The binder covers a largely nonpolar surface on an SRPBCC family protein from Lactiplantibacillus. A helical stretch and its neighboring loops present leucine, valine, proline, methionine and tryptophan side chains, with polar and charged residues nearby.

Target sequence: MTTALFTNQVLTQATPATVRALLADPLNLPAWATAITTVKPTATGYVLQRSGSVFDQPEQLQVTVGADQVVYHSEGGQLGYEIVFTMTPLAERTAVQEEVSLTTTPPSWLPLPLVKPVMQRDFQRKLGQLATLAEEQPNDD

Starting minibinder, 71 residues: MFKPLLNFMIANDFPDEEIRAFIILVRALAKGELKEYYEKLLASTDDEFFKDFLRLLYEFLKENPDDFSQN

Structure prediction before any mutation:
């Protein structure tokens, strides 16, 4: 069962293909999603570490890449979640949308109404960093 | 329930002032002084986002006092 948390959007001068390429490779995550400090490939996906996290349950990430979407599916961390990134061309810019959902029942100690606005603001900031990073790629300029 | 939520806030890059407010208000709750410290924190800032966080945190702790009492 999925529970929608929030949606954020940003505009970038980078092309949809450039944004898609950055998202398709989670090794880029520490450069724009700074809470993530380590990304290691595995046979089936990736293992992530976050600053301040306990490493006894490593977070596992699966990435699905489509023509105009990249989907992150994460499990094994504190929460199961999914992020759907959609790249939409708009004349001279690209709109990048992220839709963030929980894929597991949140634990009783996690008050979603309290944490959701803070997470949404932080995710918006990181989405902005992705947009900037994409504009810095040589192929777009 | 203090430690899991605290660890969650740290792992998800919550601002330092929010983490500090959480610690302060949980301690105040344990002393029966939740409202007093909540009002002090509200008065200490003019940041509306932080004020909204404080309001949500206060209501959560008020509704769940046993979840955060001395564990």
């Amino acid at each position: 069962m999925t529970t929608a948390l929030f949606t954020n959007q940003v505009l970038t001068q980078a092309t949809p293909a450039t944004v898609r390429a950055l998202l398709a490779d989670p090794l880029n995550l520490p450069a724009w999603a700074t809470a993530i400090t380590t990304v290691k490939p595995t046979a089936t996906g990736y293992v992530l570490q976050r600053s301040g996290s306990v490493f006894d349950q490593p977070e596992q990430l699966q990435v699905t890449v489509g023509a105009d979407q990249v989907v992150y599916h994460s499990e094994g961390g504190q929460l199961g979640y999914e992020i759907v990134f959609t790249m939409t061309p708009l004349a001279e810019r690209t709109a990048v949308q992220e839709e963030v959902s929980l894929t597991t029942t949140p634990p009783s100690w996690l008050p979603l109404p309290l944490v959701k606005p803070v997470m949404q603001r932080d995710f918006q900031r990181k989405l902005g960093q992705l947009a900037t990073l994409a504009e810095e790629q040589p192929n777009d300029d | 329930m203090f430690k899991p939520l605290l660890n969650f806030m740290i792992a998800n890059d919550f601002p330092d002032e929010e983490i500090r407010a959480f610690i302060i208000l949980v301690r105040a709750l344990a002393k029966g002084e939740l409202k007093e410290y909540y009002e002090k924190l509200l008065a200490s800032t003019d940041d509306e986002f932080f004020k909204d966080f404080l309001r949500l945190l206060y209501e959560f702790l008020k509704e769940n006092p046993d979840d955060f009492s001395q564990n």

Binder helix 1 lies against the target loops carrying Q78 and W109, while binder helix 4 meets the stretch from target P111 to R121. All structures and outcomes here are computed predictions, so real binding may differ. Each candidate makes swaps in the binder and is compared with the baseline, the best design so far.

## Candidate 1

What happens with F49W and F60I, both in helix 4?

Prediction: This candidate is expected to be a much weaker binder. Binder F49 rests on target P117, V118 and R121, and the larger tryptophan loses V118. Binder I60 keeps target P111 and adds L114, but elsewhere binder D13 loses its salt bridge to target K126, and binder F14 leaves target M119. The new shapes may shift how the whole binder sits.

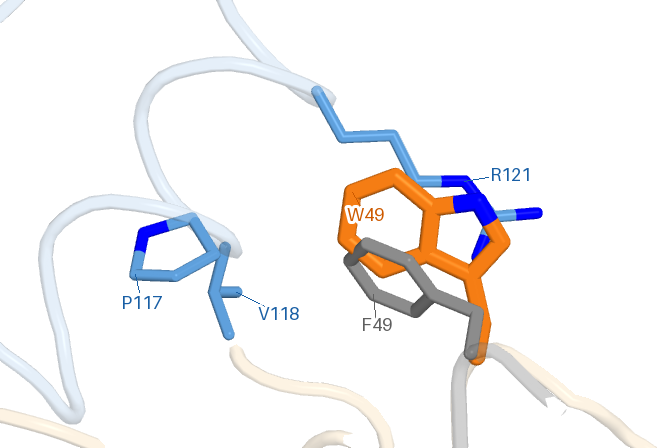
F49W beside target P117, V118 and R121, with the old side chain gray, the new one orange and target residues blue. These views use one predicted model apiece and draw its polar contacts as dashes; some don't hold up in repeat predictions, and the text doesn't count them.

## Candidate 2

How does the design fare with A11S in helix 1 and L56T in helix 4?

Prediction: A stronger binder is expected, and both swaps enter the baseline. Like alanine, binder S11 only grazes the target, though it now also approaches target G52 and S53, a polar loop that may suit its hydroxyl. Binder T56 keeps the contact with target L114 and adds P113. Either swap could be responsible.

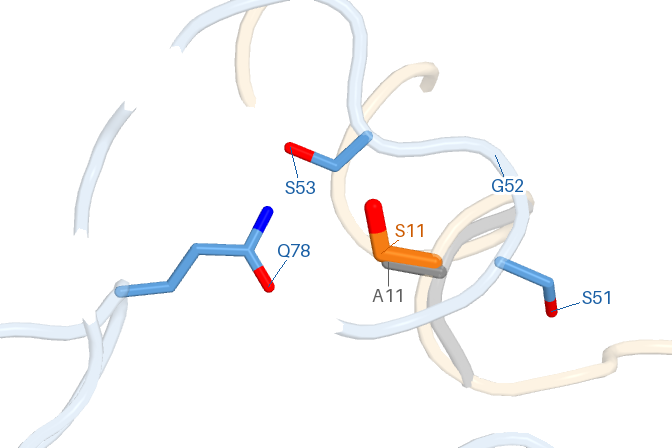
A11S beside target S51, G52, S53 and Q78.

## Candidate 3

What do L5V and N7F do in helix 1?

Prediction: They are expected to give a far weaker binder. In the baseline, binder L5 leans on target P111, and binder N7 brushes target F55 and Q78. The candidate cannot be placed reliably, so its contacts are unknown. Valine may fit less well than leucine, or phenylalanine may crowd the target loops.

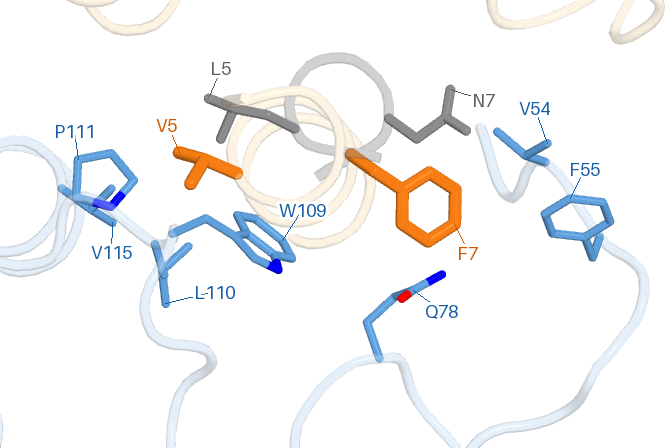
L5V and N7F with target F55, Q78, W109 and P111.

## Candidate 4

Where do F8H in helix 1 and F14L and P15I in the following loop lead?

Prediction: A much weaker binder is expected, with no dependable bound arrangement. Binder F8 ordinarily spans target Q78, L79, W109, L110, V115 and M119. Binder F14 covers target V115, V118 and M119, while binder P15 skims V118. A more polar ring at 8 and a smaller side chain at 14 probably cover this greasy patch poorly.

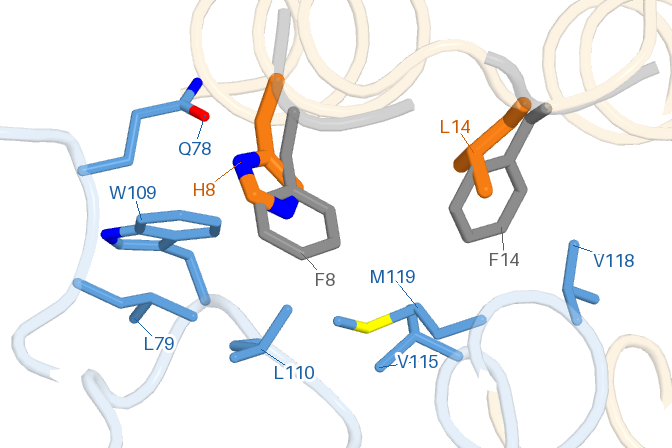
F8H and F14L, laid onto the earlier design's pose, with target L79, W109, V115, V118 and M119.

## Candidate 5

What if N7E and F8H in helix 1 come with F49S in helix 4?

Prediction: The result is expected to be a far weaker binder, and its position on the target is uncertain. The swaps remove the phenyl rings facing target L110 and V115 on one side and P117 and V118 on the other, and add a charge near target F55. Lost nonpolar contact is a plausible cause.

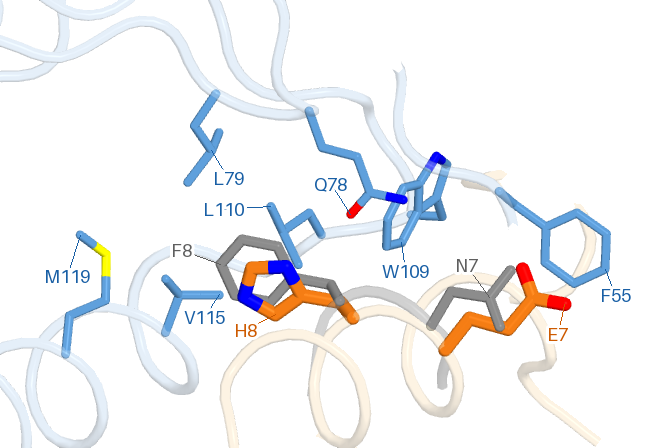
F8H and N7E with target F55, Q78, L110 and V115.

## Candidate 6

What follows from S44G in helix 3 with T56K and P65A in helix 4?

Prediction: This is expected to be a stronger binder, and all three swaps carry forward. Binder K56 touches target L114 but gives up threonine's contact with P113. Binder positions 44 and 65 have no lasting contact with the target before or after. The contacts do not explain the gain.

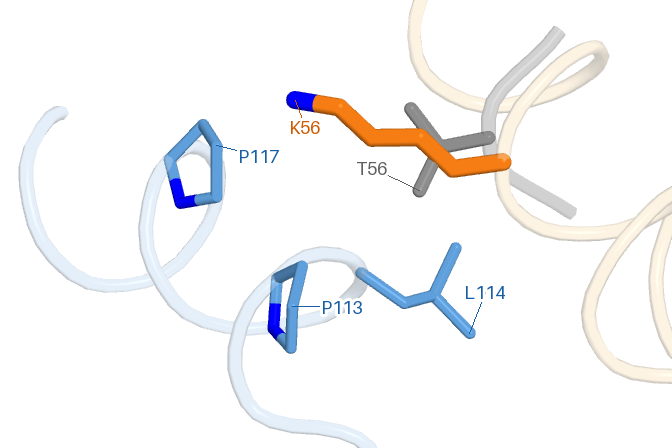
T56K beside target P113, L114 and P117.

## Candidate 7

How do M1S at the chain's start and P4M and S11L in helix 1 compare with the baseline?

Prediction: Binding is expected to be about the same, so the baseline stays. Binder position 1 mostly lets go of target W109, position 4 keeps it, and position 11 trades target R50 for S53. Binder N7 gains target F55, while binder N12 and D13 lose hydrogen bonds to target Q78 and A35, respectively. Gains and losses may cancel.

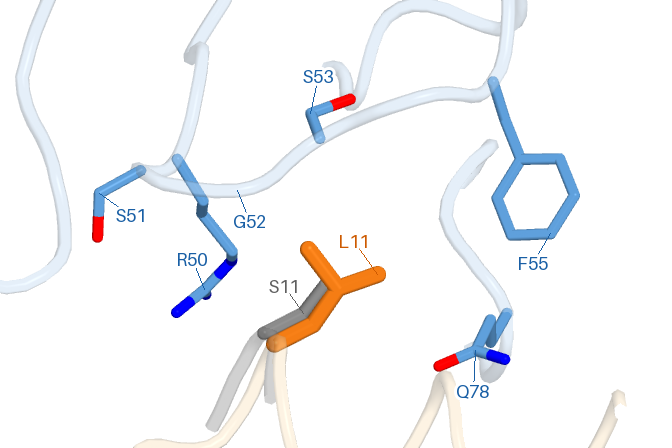
S11L beside target R50, S53, F55 and Q78.

## Candidate 8

What comes of M9I in helix 1, P15E in the next loop and L57M in helix 4?

Prediction: A much weaker binder is expected. Beforehand, binder L57 sits against target L114, while binder M9 and P15 lightly touch target L114 and V118, respectively. No reliable complex emerges afterward. Altered packing around target L114 or a charge beside V118 could be responsible.

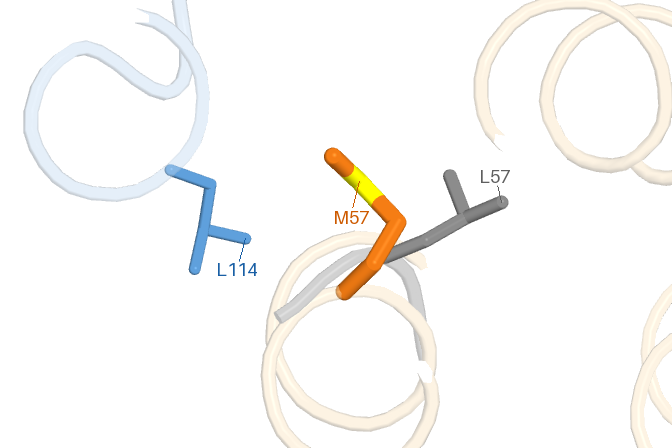
L57M beside target L114.

## Candidate 9

How does helix 4 respond to F53M and L57M?

Prediction: The pair is expected to make a far weaker binder. Both methionines keep target L114, and binder M53 also keeps target V118 and adds P117. Binder K56 gains target P113 and P117, yet binder F8 loses target M119 and binder D13 loses target A35. Extra contact along helix 4 may come at the expense of the fit elsewhere.

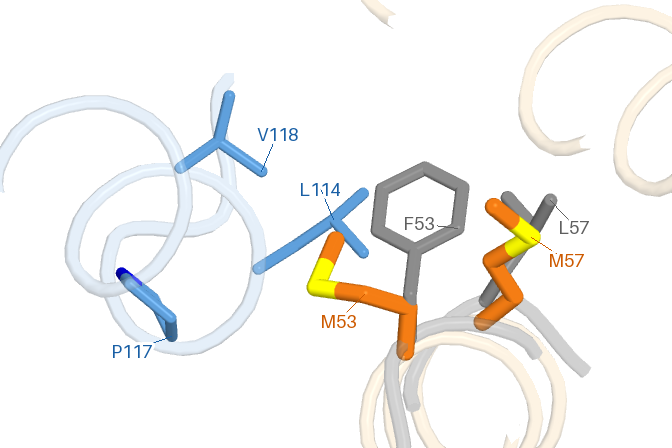
F53M and L57M with target L114, P117 and V118.

## Candidate 10

What is the effect of I10E in helix 1 and D13G just after it?

Prediction: This design is expected to be a much weaker binder. Glutamate loosens the contact that binder I10 makes with target G52. Glycine cannot supply binder D13's salt bridge to target K126 or its hydrogen bond to the target A35 backbone. A new hydrogen bond from binder S11 to the target G52 backbone apparently does not compensate, nor does removing a like charge near target D122.

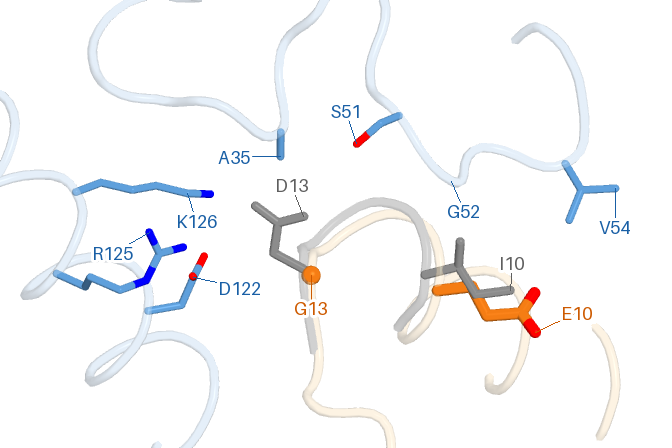
D13G and I10E with target A35, G52, D122 and K126.

## Candidate 11

What about L5M in helix 1 together with L57R in helix 4?

Prediction: The expectation is a far weaker binder, with no trustworthy placement. The original leucines meet target P111 and L114, respectively. Both partners are nonpolar, so arginine's charge is a likely mismatch, although the more flexible methionine may contribute.

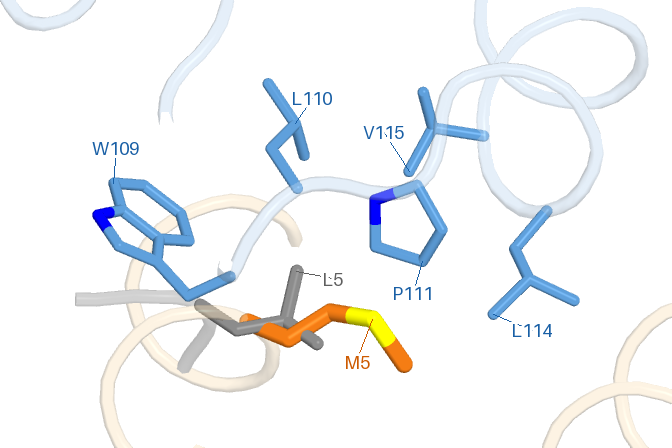
L5M beside target W109, P111 and L114.

## Candidate 12

Which way does binding move with M1Q and the helix 4 swaps F49Q and F53W?

Prediction: A much weaker binder is expected. Binder Q1 leaves target W109, and binder Q49 keeps target R121 but loses P117 and V118. Binder W53 retains its packing and hydrogen bonds to the target L114 backbone, while binder E18 gains a salt bridge to target R121. These polar gains seem outweighed by the losses, which include binder K56's contact with target L114 and binder D13's hydrogen bond to target A35.

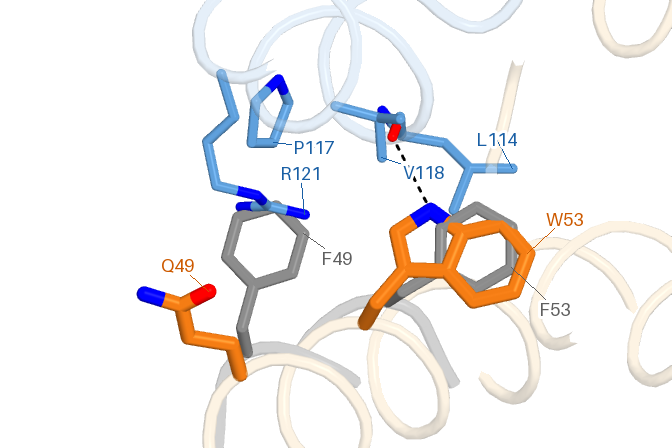
F53W and F49Q with target L114, P117, V118 and R121.

## Candidate 13

What does S11T in helix 1 do alongside F49W in helix 4?

Prediction: This combination is expected to be a weaker binder. Binder position 11 moves from target R50 to S53 and gains a hydrogen bond to target Q78. Binder W49 again holds target P117 and R121 without V118, suggesting that phenylalanine fits this part of the helix better.

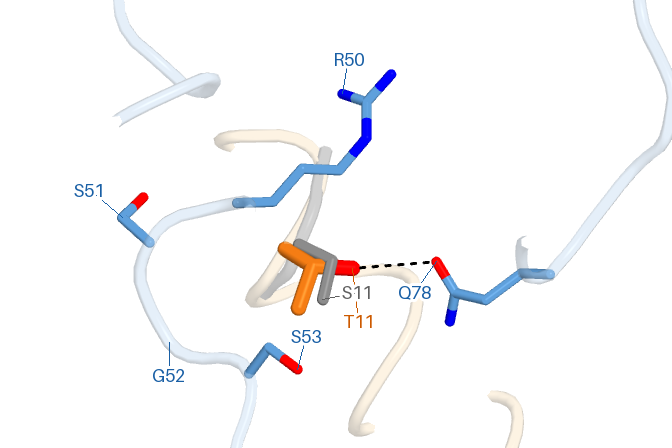
S11T beside target R50, S53 and Q78.

## Candidate 14

How do N7Y in helix 1, F14G in the loop and F49K in helix 4 play out?

Prediction: They are expected to produce a far weaker binder, whose contacts cannot be assigned with confidence. In the baseline, binder N7 makes a backbone hydrogen bond with target Q78, and binder F14 and F49 both cover target V118. Replacing those rings with glycine and charged lysine probably strips much of the nonpolar cover from the target helix.

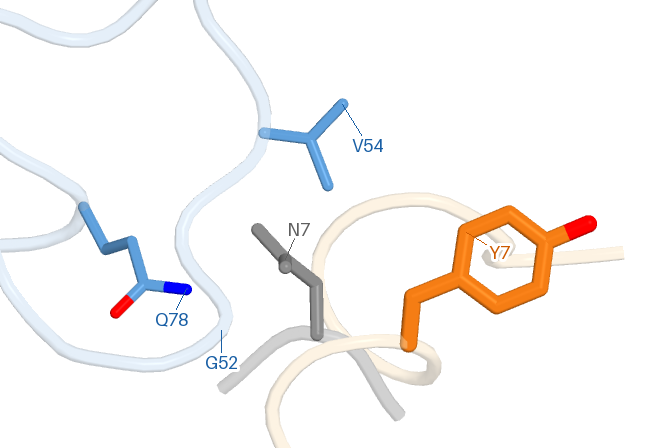
N7Y, laid onto the earlier design's pose, with target G52, V54 and Q78.

## Candidate 15

What results from S11T and N12D in helix 1 with K56A in helix 4?

Prediction: A much weaker binder is expected, without a settled position on the target. Before the swaps, binder S11 meets target R50, binder N12 hydrogen bonds to target Q78, and binder K56 lies on target L114. Aspartate may be costly to bury, and alanine may be too short to reach its partner.

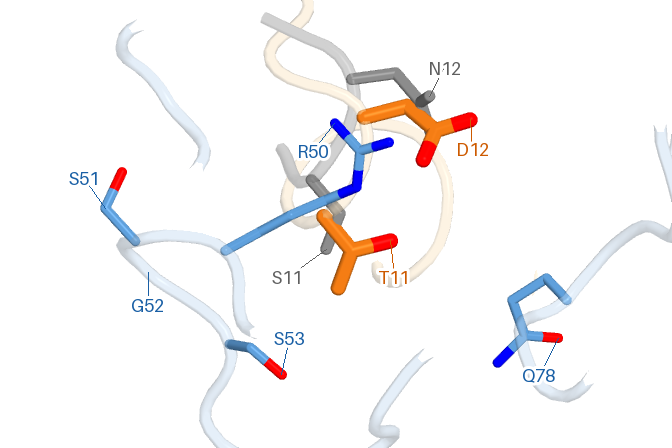
S11T and N12D with target R50, S53 and Q78.

## Candidate 16

What changes with N12W in helix 1, A30R in helix 2 and Y37E in helix 3?

Prediction: This candidate is expected to be a stronger binder and becomes the baseline. Binder W12 still hydrogen bonds to target Q78 and now also presses against target R50, Y81, M119 and F123. Tryptophan offers both a hydrogen bond donor and a broad ring, which seems to suit this mixed site. Binder N7 also gains target F55. Binder positions 30 and 37 make no steady contact in either form, so N12W is the likeliest contributor, though it is not tested alone.

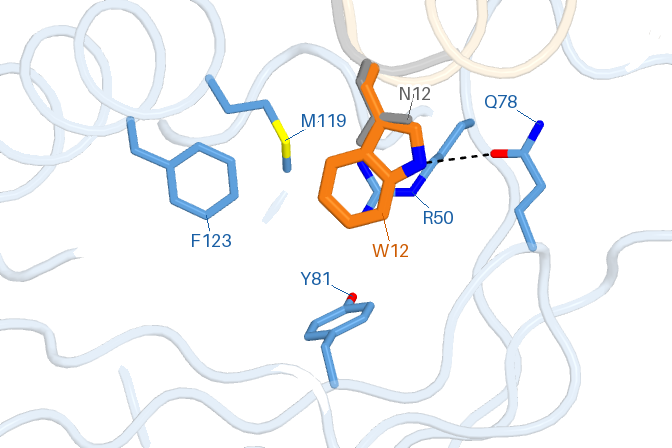
N12W among target R50, Q78, Y81, M119 and F123.

## Candidate 17

Where do L5A in helix 1, F14Y in the loop and F49L in helix 4 leave the design?

Prediction: It is expected to be a far weaker binder, and no convincing complex forms. Alanine shortens the side chain facing target W109 and P111, and leucine shrinks the one facing target P117, V118 and R121. Tyrosine adds a hydroxyl where binder F14 meets nonpolar target V115, V118 and M119. Each could disturb the fit.

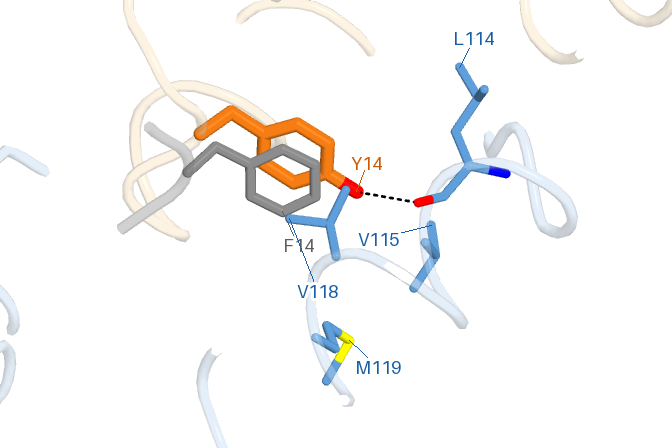
F14Y beside target L114, V115, V118 and M119.

## Candidate 18

What happens when the loop swaps D13F and F14Y join K56R in helix 4?

Prediction: A much weaker binder is expected. Position 13 loses its salt bridges to target R125 and K126, and its new ring settles on target V118, M119 and D122. Binder Y14 leaves the nonpolar patch and only grazes target D122, while binder L5 loses target W109. New contacts, including hydrogen bonds from binder R56 to the backbone of target P113 and L114, apparently cannot offset this rearrangement.

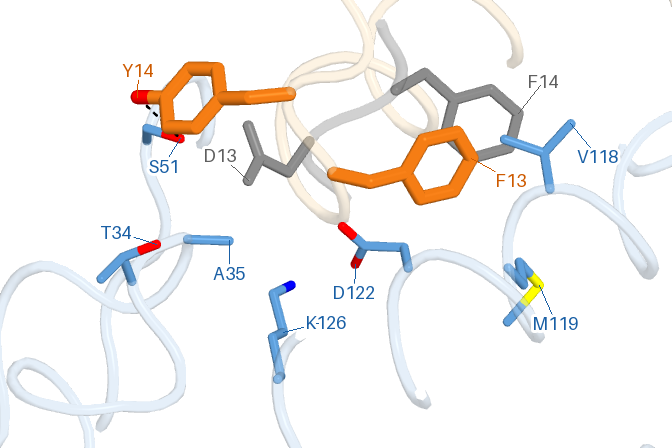
D13F and F14Y with target A35, V118, M119, D122 and K126.

## Candidate 19

How do L5E in helix 1 and L57I in helix 4 fare?

Prediction: Together they are expected to give a far weaker binder. Binder I57 keeps target L114, while binder E5 keeps target W109 but loses P111. Binder M1 and N7 also lose target W109 and F55, respectively. A charge against this nonpolar loop may unsettle the start of helix 1.

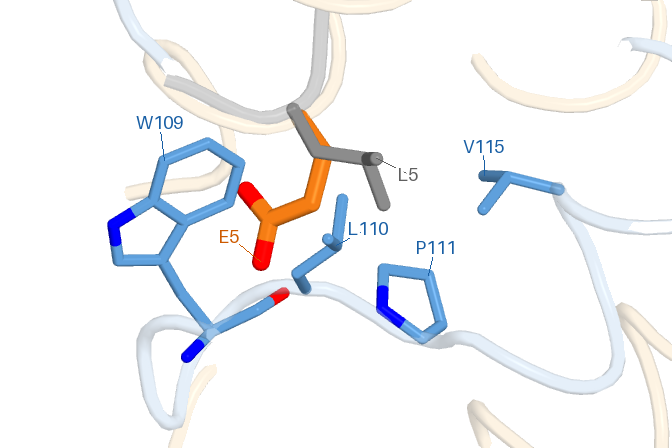
L5E beside target W109, L110, P111 and V115.

## What the target asks of a binder

The best design is candidate 16, which carries A11S, N12W, A30R, Y37E, S44G, L56K (by way of threonine) and P65A. It is expected to be a much stronger binder than the starting design, and its interface is modelled with confidence.

Final sequence: MFKPLLNFMISWDFPDEEIRAFIILVRALRKGELKEEYEKLLAGTDDEFFKDFLRKLYEFLKENADDFSQN

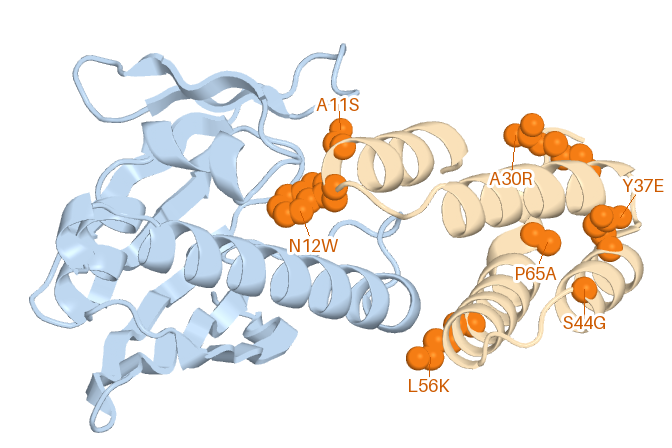
The final complex, with the target pale blue, the binder pale orange and side chains that differ from the start as orange spheres.

The predictions favor a nonpolar core, with phenylalanines at binder positions 8, 14, 49 and 53 covering the target helix from L114 to R121. Leucines at 5 and 57 meet target P111 and L114, and binder F60 adds cover on target P111. Around this core, they favor tryptophan at 12, reaching target Y81 and F123 while hydrogen bonding to Q78, and aspartate at 13, paired with target R125 and K126. Binder positions 11 and 56 appear more adaptable, with serine and lysine in the best design.

The predictions disfavor charged or polar replacements in the core, removal of the aspartate at 13, and even modest changes of core shape, such as phenylalanine to tryptophan or leucine to methionine. Because the swaps come in groups, these preferences are inferences, but they suggest keeping the core's fit intact and adding contact beside it.